The target is the endonuclease GajA/Old nuclease/RecF-like AAA domain-containing protein from Bacillota, possibly a single domain of it.

Target sequence: MIQNRFNQNSLYILDEPEASLSPQRQLTLLITIYELAKQGSQFIIASHSPILLGIPEAKILNFDSKEITPIDYQDTESYQITELFINNRAGLLNKLLNK

Starting minibinder sequence: GSKNSLSLKLPSPVILGYIILIIYPSGGSSKLKRIIRRVLEASAEPLAKGEKTIEEVIAELQKEKDRALKEEEQ

Structure prediction before any mutation:
């Protein structure tokens, strides 16, 4: 009796699911969400994570702007600040801490 | 984390994107975060049943956000 449930129409609403997760676990969660979505599940996720915001084929809505609008991953504040920090930590921190 | 997830069986498979991410306010008030949570939680069953569309949820989020920001201008 295997109703495989992989043709399922489960709707997942996740509120900051990355909370308390290591970066590795957030990446694992991203893979799980993507695979379940390919199998028919649907997801609405409220997130701040530069890892989860990068889920392939996700529609990203910017709640910080006056109008809630679609935004590309690379234009998100989470991506831009994280990328800047990783690529030039010392330079960024010198500018911010040594006014 | 995963304790906040909902899993519902949809009455029909009508959703305009199968992964929708809402960026939580990075410097916003906890009021805006509560609005997101409240609207999504109230919308879960209607969305799953096809009685509400994602566009209607976004419009409700926009309306509640506008109300909250107007109250802060006081």
């Amino acid at each position: 009796m295997i109703q495989n449930r992989f043709n399922q129409n489960s709707l997942y609403i996740l509120d900051e699911p990355e909370a308390s997760l290591s970066p590795q676990r957030q990446l694992t969660l991203l893979i799980t969400i993507y695979e379940l979505a390919k199998q028919g599940s649907q997801f609405i996720i409220a997130s701040h994570s530069p890892i989860l915001l990068g889920i392939p084929e996700a529609k990203i809505l910017n709640f910080d702007s006056k109008e809630i609008t679609p935004i590309d991953y690379q234009d998100t504040e989470s991506y831009q600040i994280t990328e800047l920090f990783i690529n030039n930590r010392a330079g960024l921190l010198n500018k911010l801490l040594n006014k | 984390g995963s304790k906040n997830s909902l899993s519902l069986k949809l009455p029909s498979p009508v959703i305009l994107g199968y992964i929708i991410l809402i960026i939580y306010p990075s410097g916003g008030s906890s009021k805006l975060k509560r609005i997101i949570r409240r609207v999504l939680e109230a919308s879960a069953e209607p969305l799953a049943k096809g009685e509400k569309t994602i566009e209607e949820v976004i419009a409700e989020l926009q309306k509640e956000k506008d109300r909250a920001l107007k109250e802060e201008e006081q």

Every structure and binding effect described here is a computational prediction, not a measurement.

The first variant carries K65R, in the binder's second helix, and is predicted to weaken binding greatly. The lysine hydrogen bonds to the backbone of target F63 and S65. Arginine keeps those bonds, reaches the backbone of target K66 as well, and packs against F63 and I68. Nearby, binder Q62 loses its own bond to K66, while binder I23 gains a backbone bond to F63. The bulkier guanidinium group may compete with Q62 for the target's loop, but the contacts do not account for so large a penalty. The starting design remains the current lead.

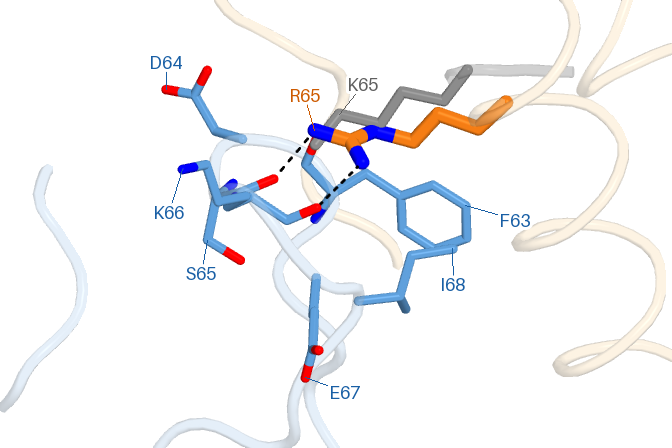
K65R beside target residues F63 through I68, with the old side chain in gray, the new one in orange and the target's residues in blue. Here and below, any dashes link polar atoms that lie close in one sampled model; the text goes by what most predictions agree on, which may be fewer bonds.

L47R, in the binder's first helix, is predicted to weaken binding sharply. The leucine rests on L11, a hydrophobic residue in a target strand, whereas arginine leaves it and only grazes target Q42. Binder A44 picks up L11 and a few contacts form farther away, but binder L40 loses target I13 and binder S26 loses its hydrogen bond to target E77. A long, charged side chain probably makes a poor cover for this nonpolar patch, so leucine stays.

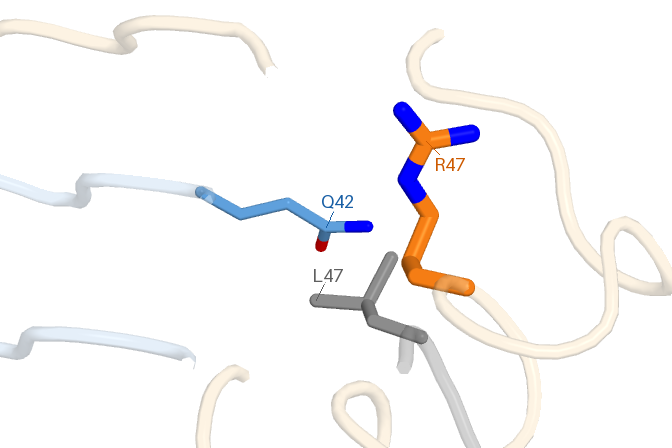
L47R near target Q42, with the old binder superimposed on the new pose.

With I15Y, in the loop ahead of the binder's second strand, predicted binding is essentially unchanged. Isoleucine packs against target Q42, and tyrosine lies against target N9 instead. The bond between binder S26 and target E77 disappears again, which suggests that its loss alone is not costly. The loop seems able to trade one polar neighbor for another, and the mutation is not kept.

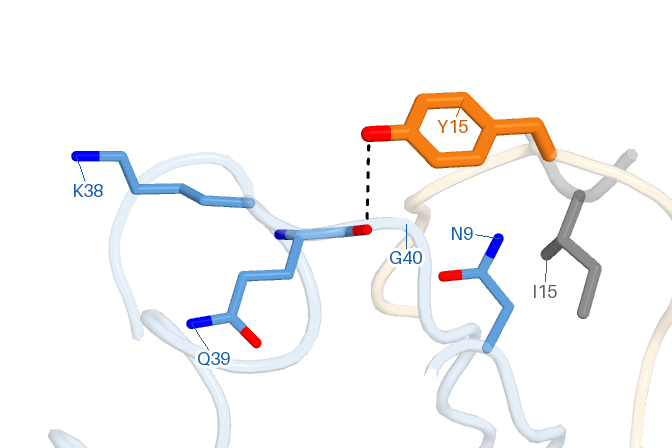
I15Y with target N9, K38, Q39 and G40, the old binder overlaid on the new pose.

L10K, in the binder's first strand, is predicted to weaken binding. The leucine makes only glancing contact with target N9 and L11, and lysine retains just the touch on N9. At a distance, binder P25 comes away from target F63. A charge may be unwelcome beside target L11, though such faint contacts leave the explanation uncertain. The current lead keeps its leucine.

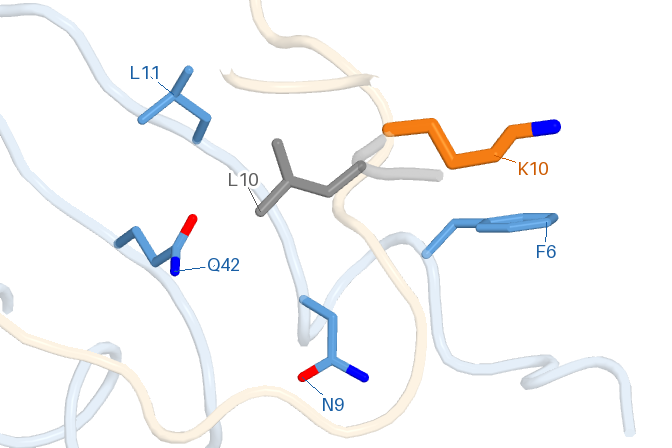
L10K and the surrounding target residues F6, N9, L11 and Q42.

The next variant, I20E, alters the binder's second strand and is also predicted to weaken binding. Isoleucine pairs through its backbone with target F43 and I45, and its side chain packs on target L61. Glutamate preserves the pairing but lies against target I44 and K59, without forming a salt bridge to the lysine. Binder Y24 gains contact with target S47, and S26 loses its bond to E77. The likely cost is a carboxylate on a largely hydrophobic sheet face, along with the loss of a branched residue well suited to strands. The variant is set aside.

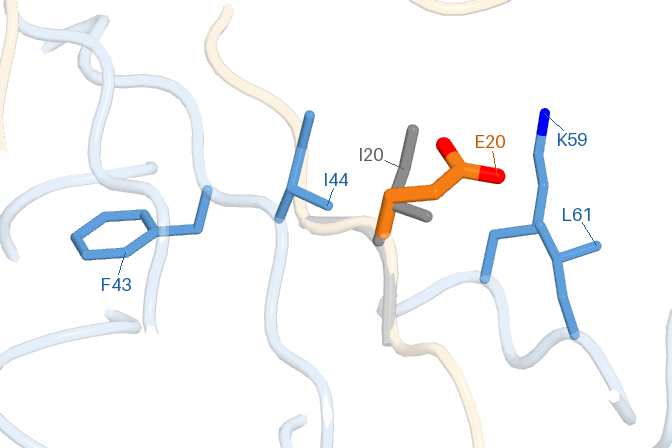
I20E among target F43, I44, K59 and L61.

Near the binder's N-terminus, S5N makes no appreciable difference to predicted binding. Serine has no consistent partner in this loop, while the slightly longer asparagine rests against target D15. It forms no hydrogen bond there, and a simple touch between polar groups probably offers little over contact with water. Serine is retained.

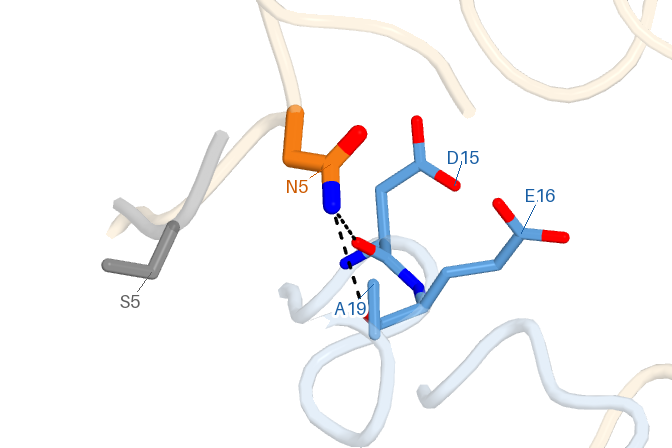
S5N near target D15, E16 and A19, with the old binder superimposed on the new pose.

S26H, in the loop after the binder's second strand, leaves predicted binding about where it was. Serine bonds to target D64 through its backbone and also hydrogen bonds to target E77. Histidine gives up both and merely brushes target H48, D64 and E77. Meanwhile binder Y24 gains a backbone bond to H48, and binder L16 settles on target Q42. Either these gains offset the losses or the serine's bonds are worth little, and the current lead is unchanged.

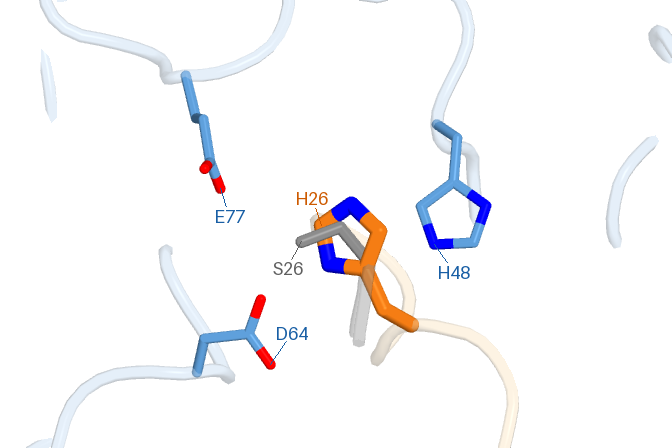
S26H alongside target H48, D64 and E77.

Weaker binding is predicted for L21F, in the middle of the binder's second strand. The leucine occupies a hydrophobic pocket lined by target I45, L52, L53, A58 and I60, while its backbone pairs with target K59 and L61. Phenylalanine keeps all of this and also reaches target S47 and I55, and binder L16 again gains Q42. Touching more residues need not mean fitting better: the rigid ring may crowd a pocket that an aliphatic side chain already fills. Leucine stays.

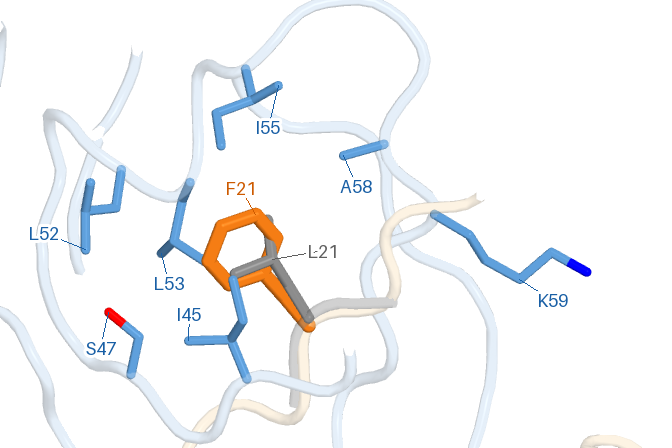
L21F within reach of target I45, S47, L52, L53, I55, A58 and K59.

I19P, at the entrance to the binder's second strand, is predicted to strengthen binding. Isoleucine packs against target A37, F43, I55 and A58 and makes a backbone hydrogen bond with target K59. Proline abandons these contacts for a backbone bond with F43, and the pose shifts. Binder Y18 loses its pairing with F43, and binder I20 its pairing with F43 and I45. In the preceding loop, binder P13 and L16 gain backbone bonds to target Q42, with L16 packing against it too.

Proline has no amide hydrogen to donate, but its carbonyl can still accept a bond. It plausibly disfavors the old strand alignment and steers the binder into another that fits better overall. This variant becomes the current lead.

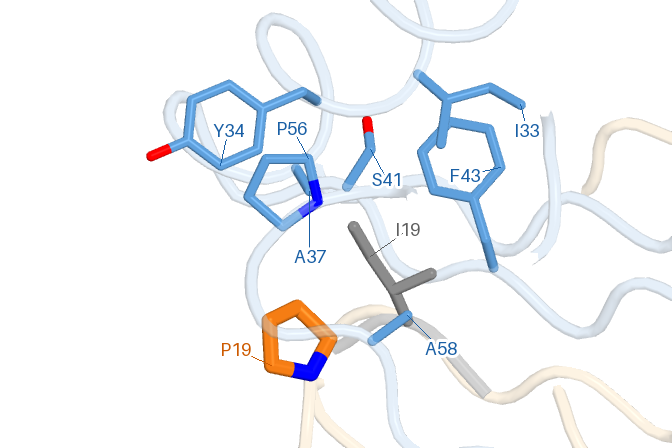
I19P with target I33, Y34, A37, S41, F43, P56 and A58.

At the same position, P19V is predicted to weaken binding relative to the new lead. Valine behaves much like the original isoleucine, packing on target I33, F43, I55 and A58 and restoring the backbone bond with K59. The pose moves again. Binder Y18 engages target S41 and Q42, and binder S12 meets target S10, but binder P13 and I15 lose their backbone bonds to Q42, and I15 leaves target L11. Both branched residues make good local contacts yet rank below proline, which supports the idea that position 19 matters by setting the alignment of its neighbors. Proline is carried forward.

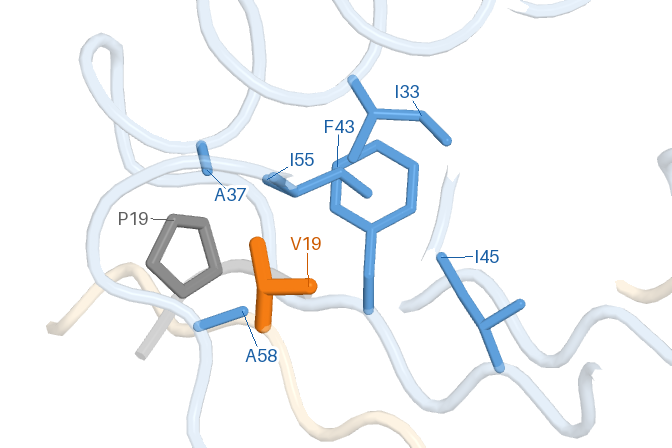
P19V among target I33, A37, F43, I45, I55 and A58, the old binder overlaid on the new pose.

L8Y, in the binder's first strand, has no clear effect on predicted binding. Leucine contributes a backbone hydrogen bond with target I13 and no steady side-chain packing. With tyrosine that bond is no longer seen, and the residue just skims target L11. The ring finds no pocket, and the contacts do not show why the lost bond costs so little. The mutation is not adopted.

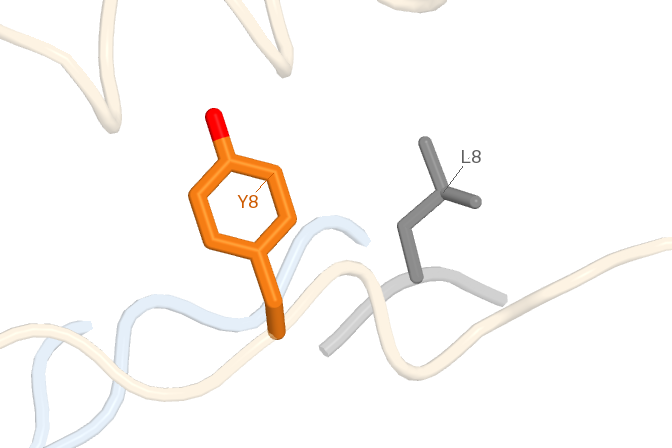
L8Y with the old binder superimposed on the new pose and no target residue close enough to draw.

Predicted binding is likewise indifferent to S2L, at the binder's N-terminal tip. Serine makes a fleeting contact with target A19, and leucine has no stable partner at all. A hydrophobic side chain generally helps only if it can be buried, and this probably mobile tail seems to offer no such site. Serine remains.

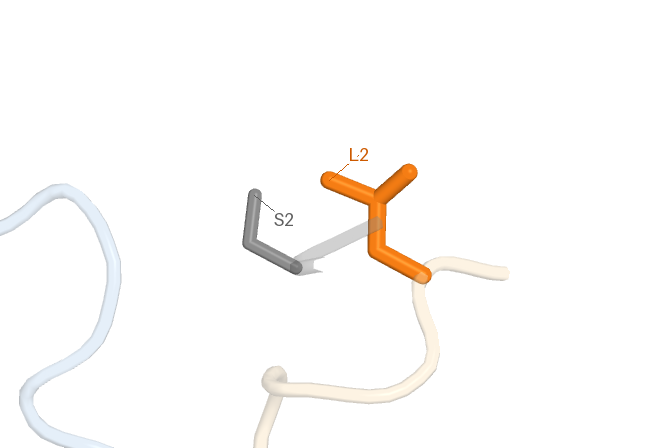
S2L, with the old binder overlaid on the new pose and no target residue within drawing range.

G27F, in the loop following the binder's second strand, is predicted neither to strengthen nor to weaken binding noticeably. Glycine's backbone bond to target D64 gives way to packing between the new ring and target H48. Binder P25 gains target S47, while binder Y24 loses target I60. This looks like an even exchange, so the current lead keeps its glycine.

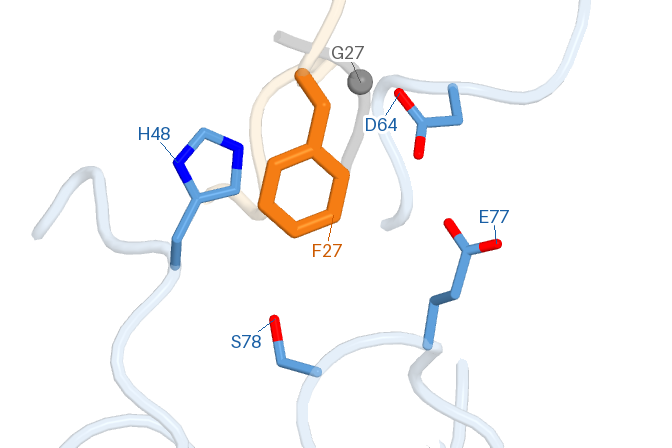
G27F next to target H48, D64, E77 and S78.

G17E, in the binder loop leading to P19, is predicted to strengthen binding. Neither glycine nor glutamate makes a steady contact with the target, and no contacts change elsewhere, so the interface does not explain the gain. Replacing glycine may restrict a flexible loop, or the added charge may suit an exposed position, but both ideas are conjecture. The variant, carrying I19P and G17E, becomes the current lead.

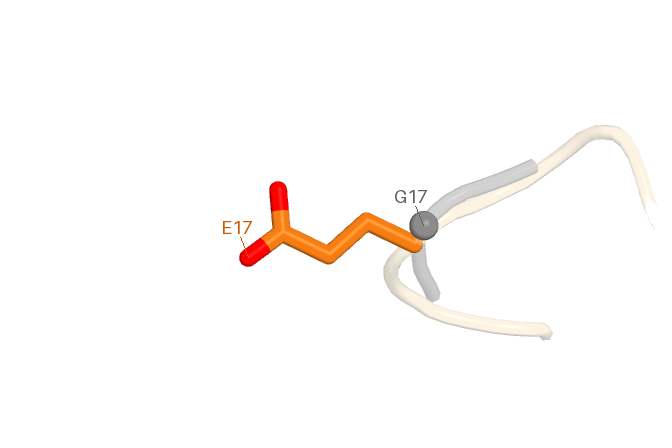
G17E, with no target residue near enough to be shown.

For P25Q, just past the binder's second strand, the prediction is little change in binding. Proline and glutamine both pack against target F63, although binder G27 loses its backbone bond to target D64 in the variant. Glutamine's methylene groups can presumably stand in for the proline ring at this contact. With nothing gained, proline stays.

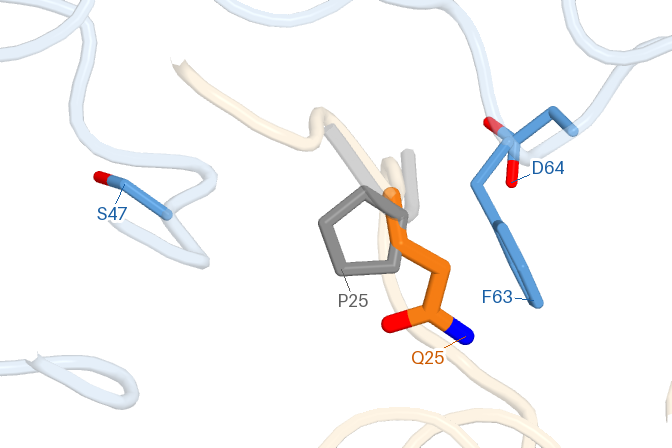
P25Q beside target S47, F63 and D64.

S7R, in the binder's first strand, also leaves predicted binding much the same. Serine only lightly contacts target I13 and L14. Arginine lays its long side chain on L14 and hydrogen bonds to the backbone of target P17. The cost of immobilizing and partly desolvating it may cancel those gains, and the mutation is not carried forward.

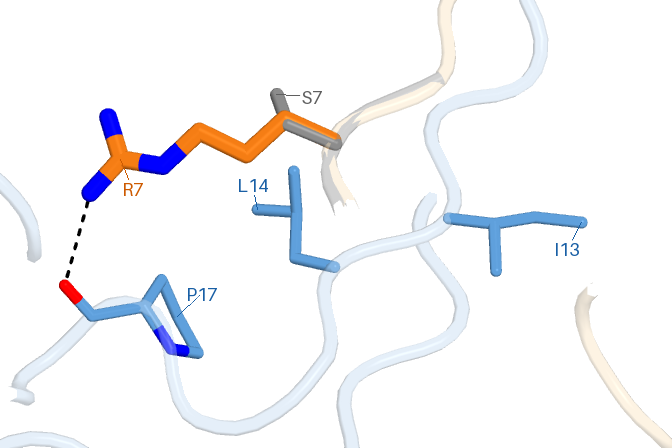
S7R with target I13, L14 and P17.

L6E, just before the binder's first strand, is predicted to weaken binding. Leucine pairs with target D15 through its backbone and also packs against it. Glutamate keeps the backbone bond but loses the packing. It also puts a negative charge beside an aspartate, so repulsion is a plausible contributor. Leucine is retained.

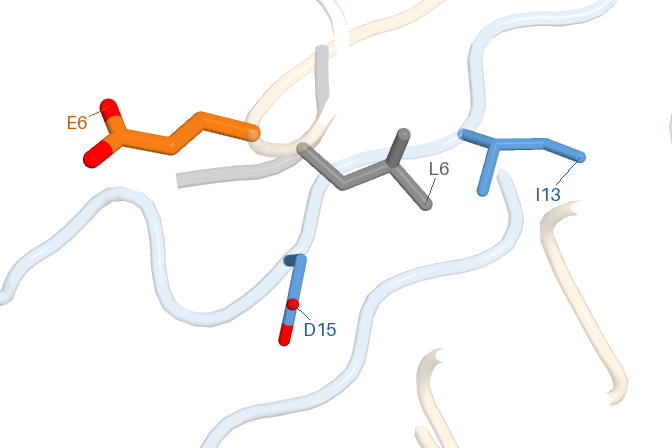
L6E near target I13 and D15.

The best design overall combines I19P and G17E. It is predicted to bind far more strongly than the starting design, and its interface is modelled with confidence.

Final sequence: GSKNSLSLKLPSPVILEYPILIIYPSGGSSKLKRIIRRVLEASAEPLAKGEKTIEEVIAELQKEKDRALKEEEQ

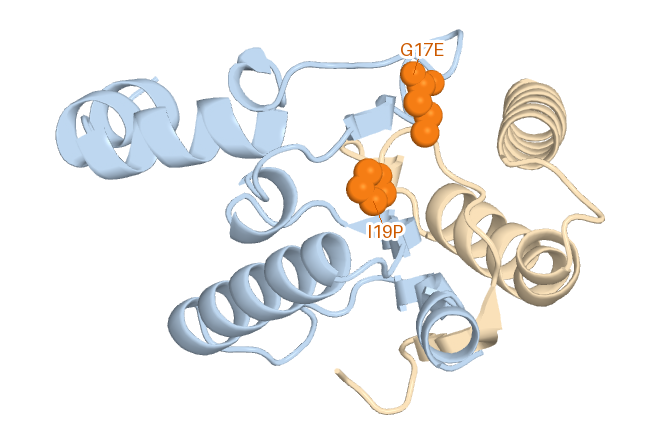
The whole final complex, with the target in pale blue, the binder in pale orange and the side chains that differ from the start as orange spheres.

The predictions favor a binder that pairs backbone to backbone with the target's strands. The binder's second strand runs between target F43 to S47 on one side and K59 to F63 on the other, while binder L6, L8, L10 and S12 pair along target N9 to D15. In the final model the second strand has slipped by one residue, so I20 takes over the original role of I19, and I22 that of L21. Proline at 19 appears to favor this alignment, and glutamate is preferred to glycine at 17 for reasons the contacts do not reveal.

The modelled core uses branched hydrophobic side chains: binder I20 against target I33, A37, F43, I55 and A58, L21 against L61, and I22 against I45, L53 and I60. Binder Y24 adds ring packing and hydrogen bonds around target S78. From the helices, binder L32, I36 and L61 cover target F63, and L40 covers I13 and I44. Positive charges at binder K33 and R37 meet target E16 and D15, while binder Q62 and K65 bond to the backbone of the target's loop from F63 to I68.

The predictions argue against an acid at binder position 6 and against isoleucine or valine at 19. In the starting alignment they also disfavor charges at 10, 20 and 47, phenylalanine in the pocket held by 21, and arginine at 65, though none of these was retested after the shift. The substitutions tried at binder positions 2, 5, 7, 8, 15 and 25 to 27 are tolerated without predicted benefit, so added contacts alone are a poor guide to what this target favors.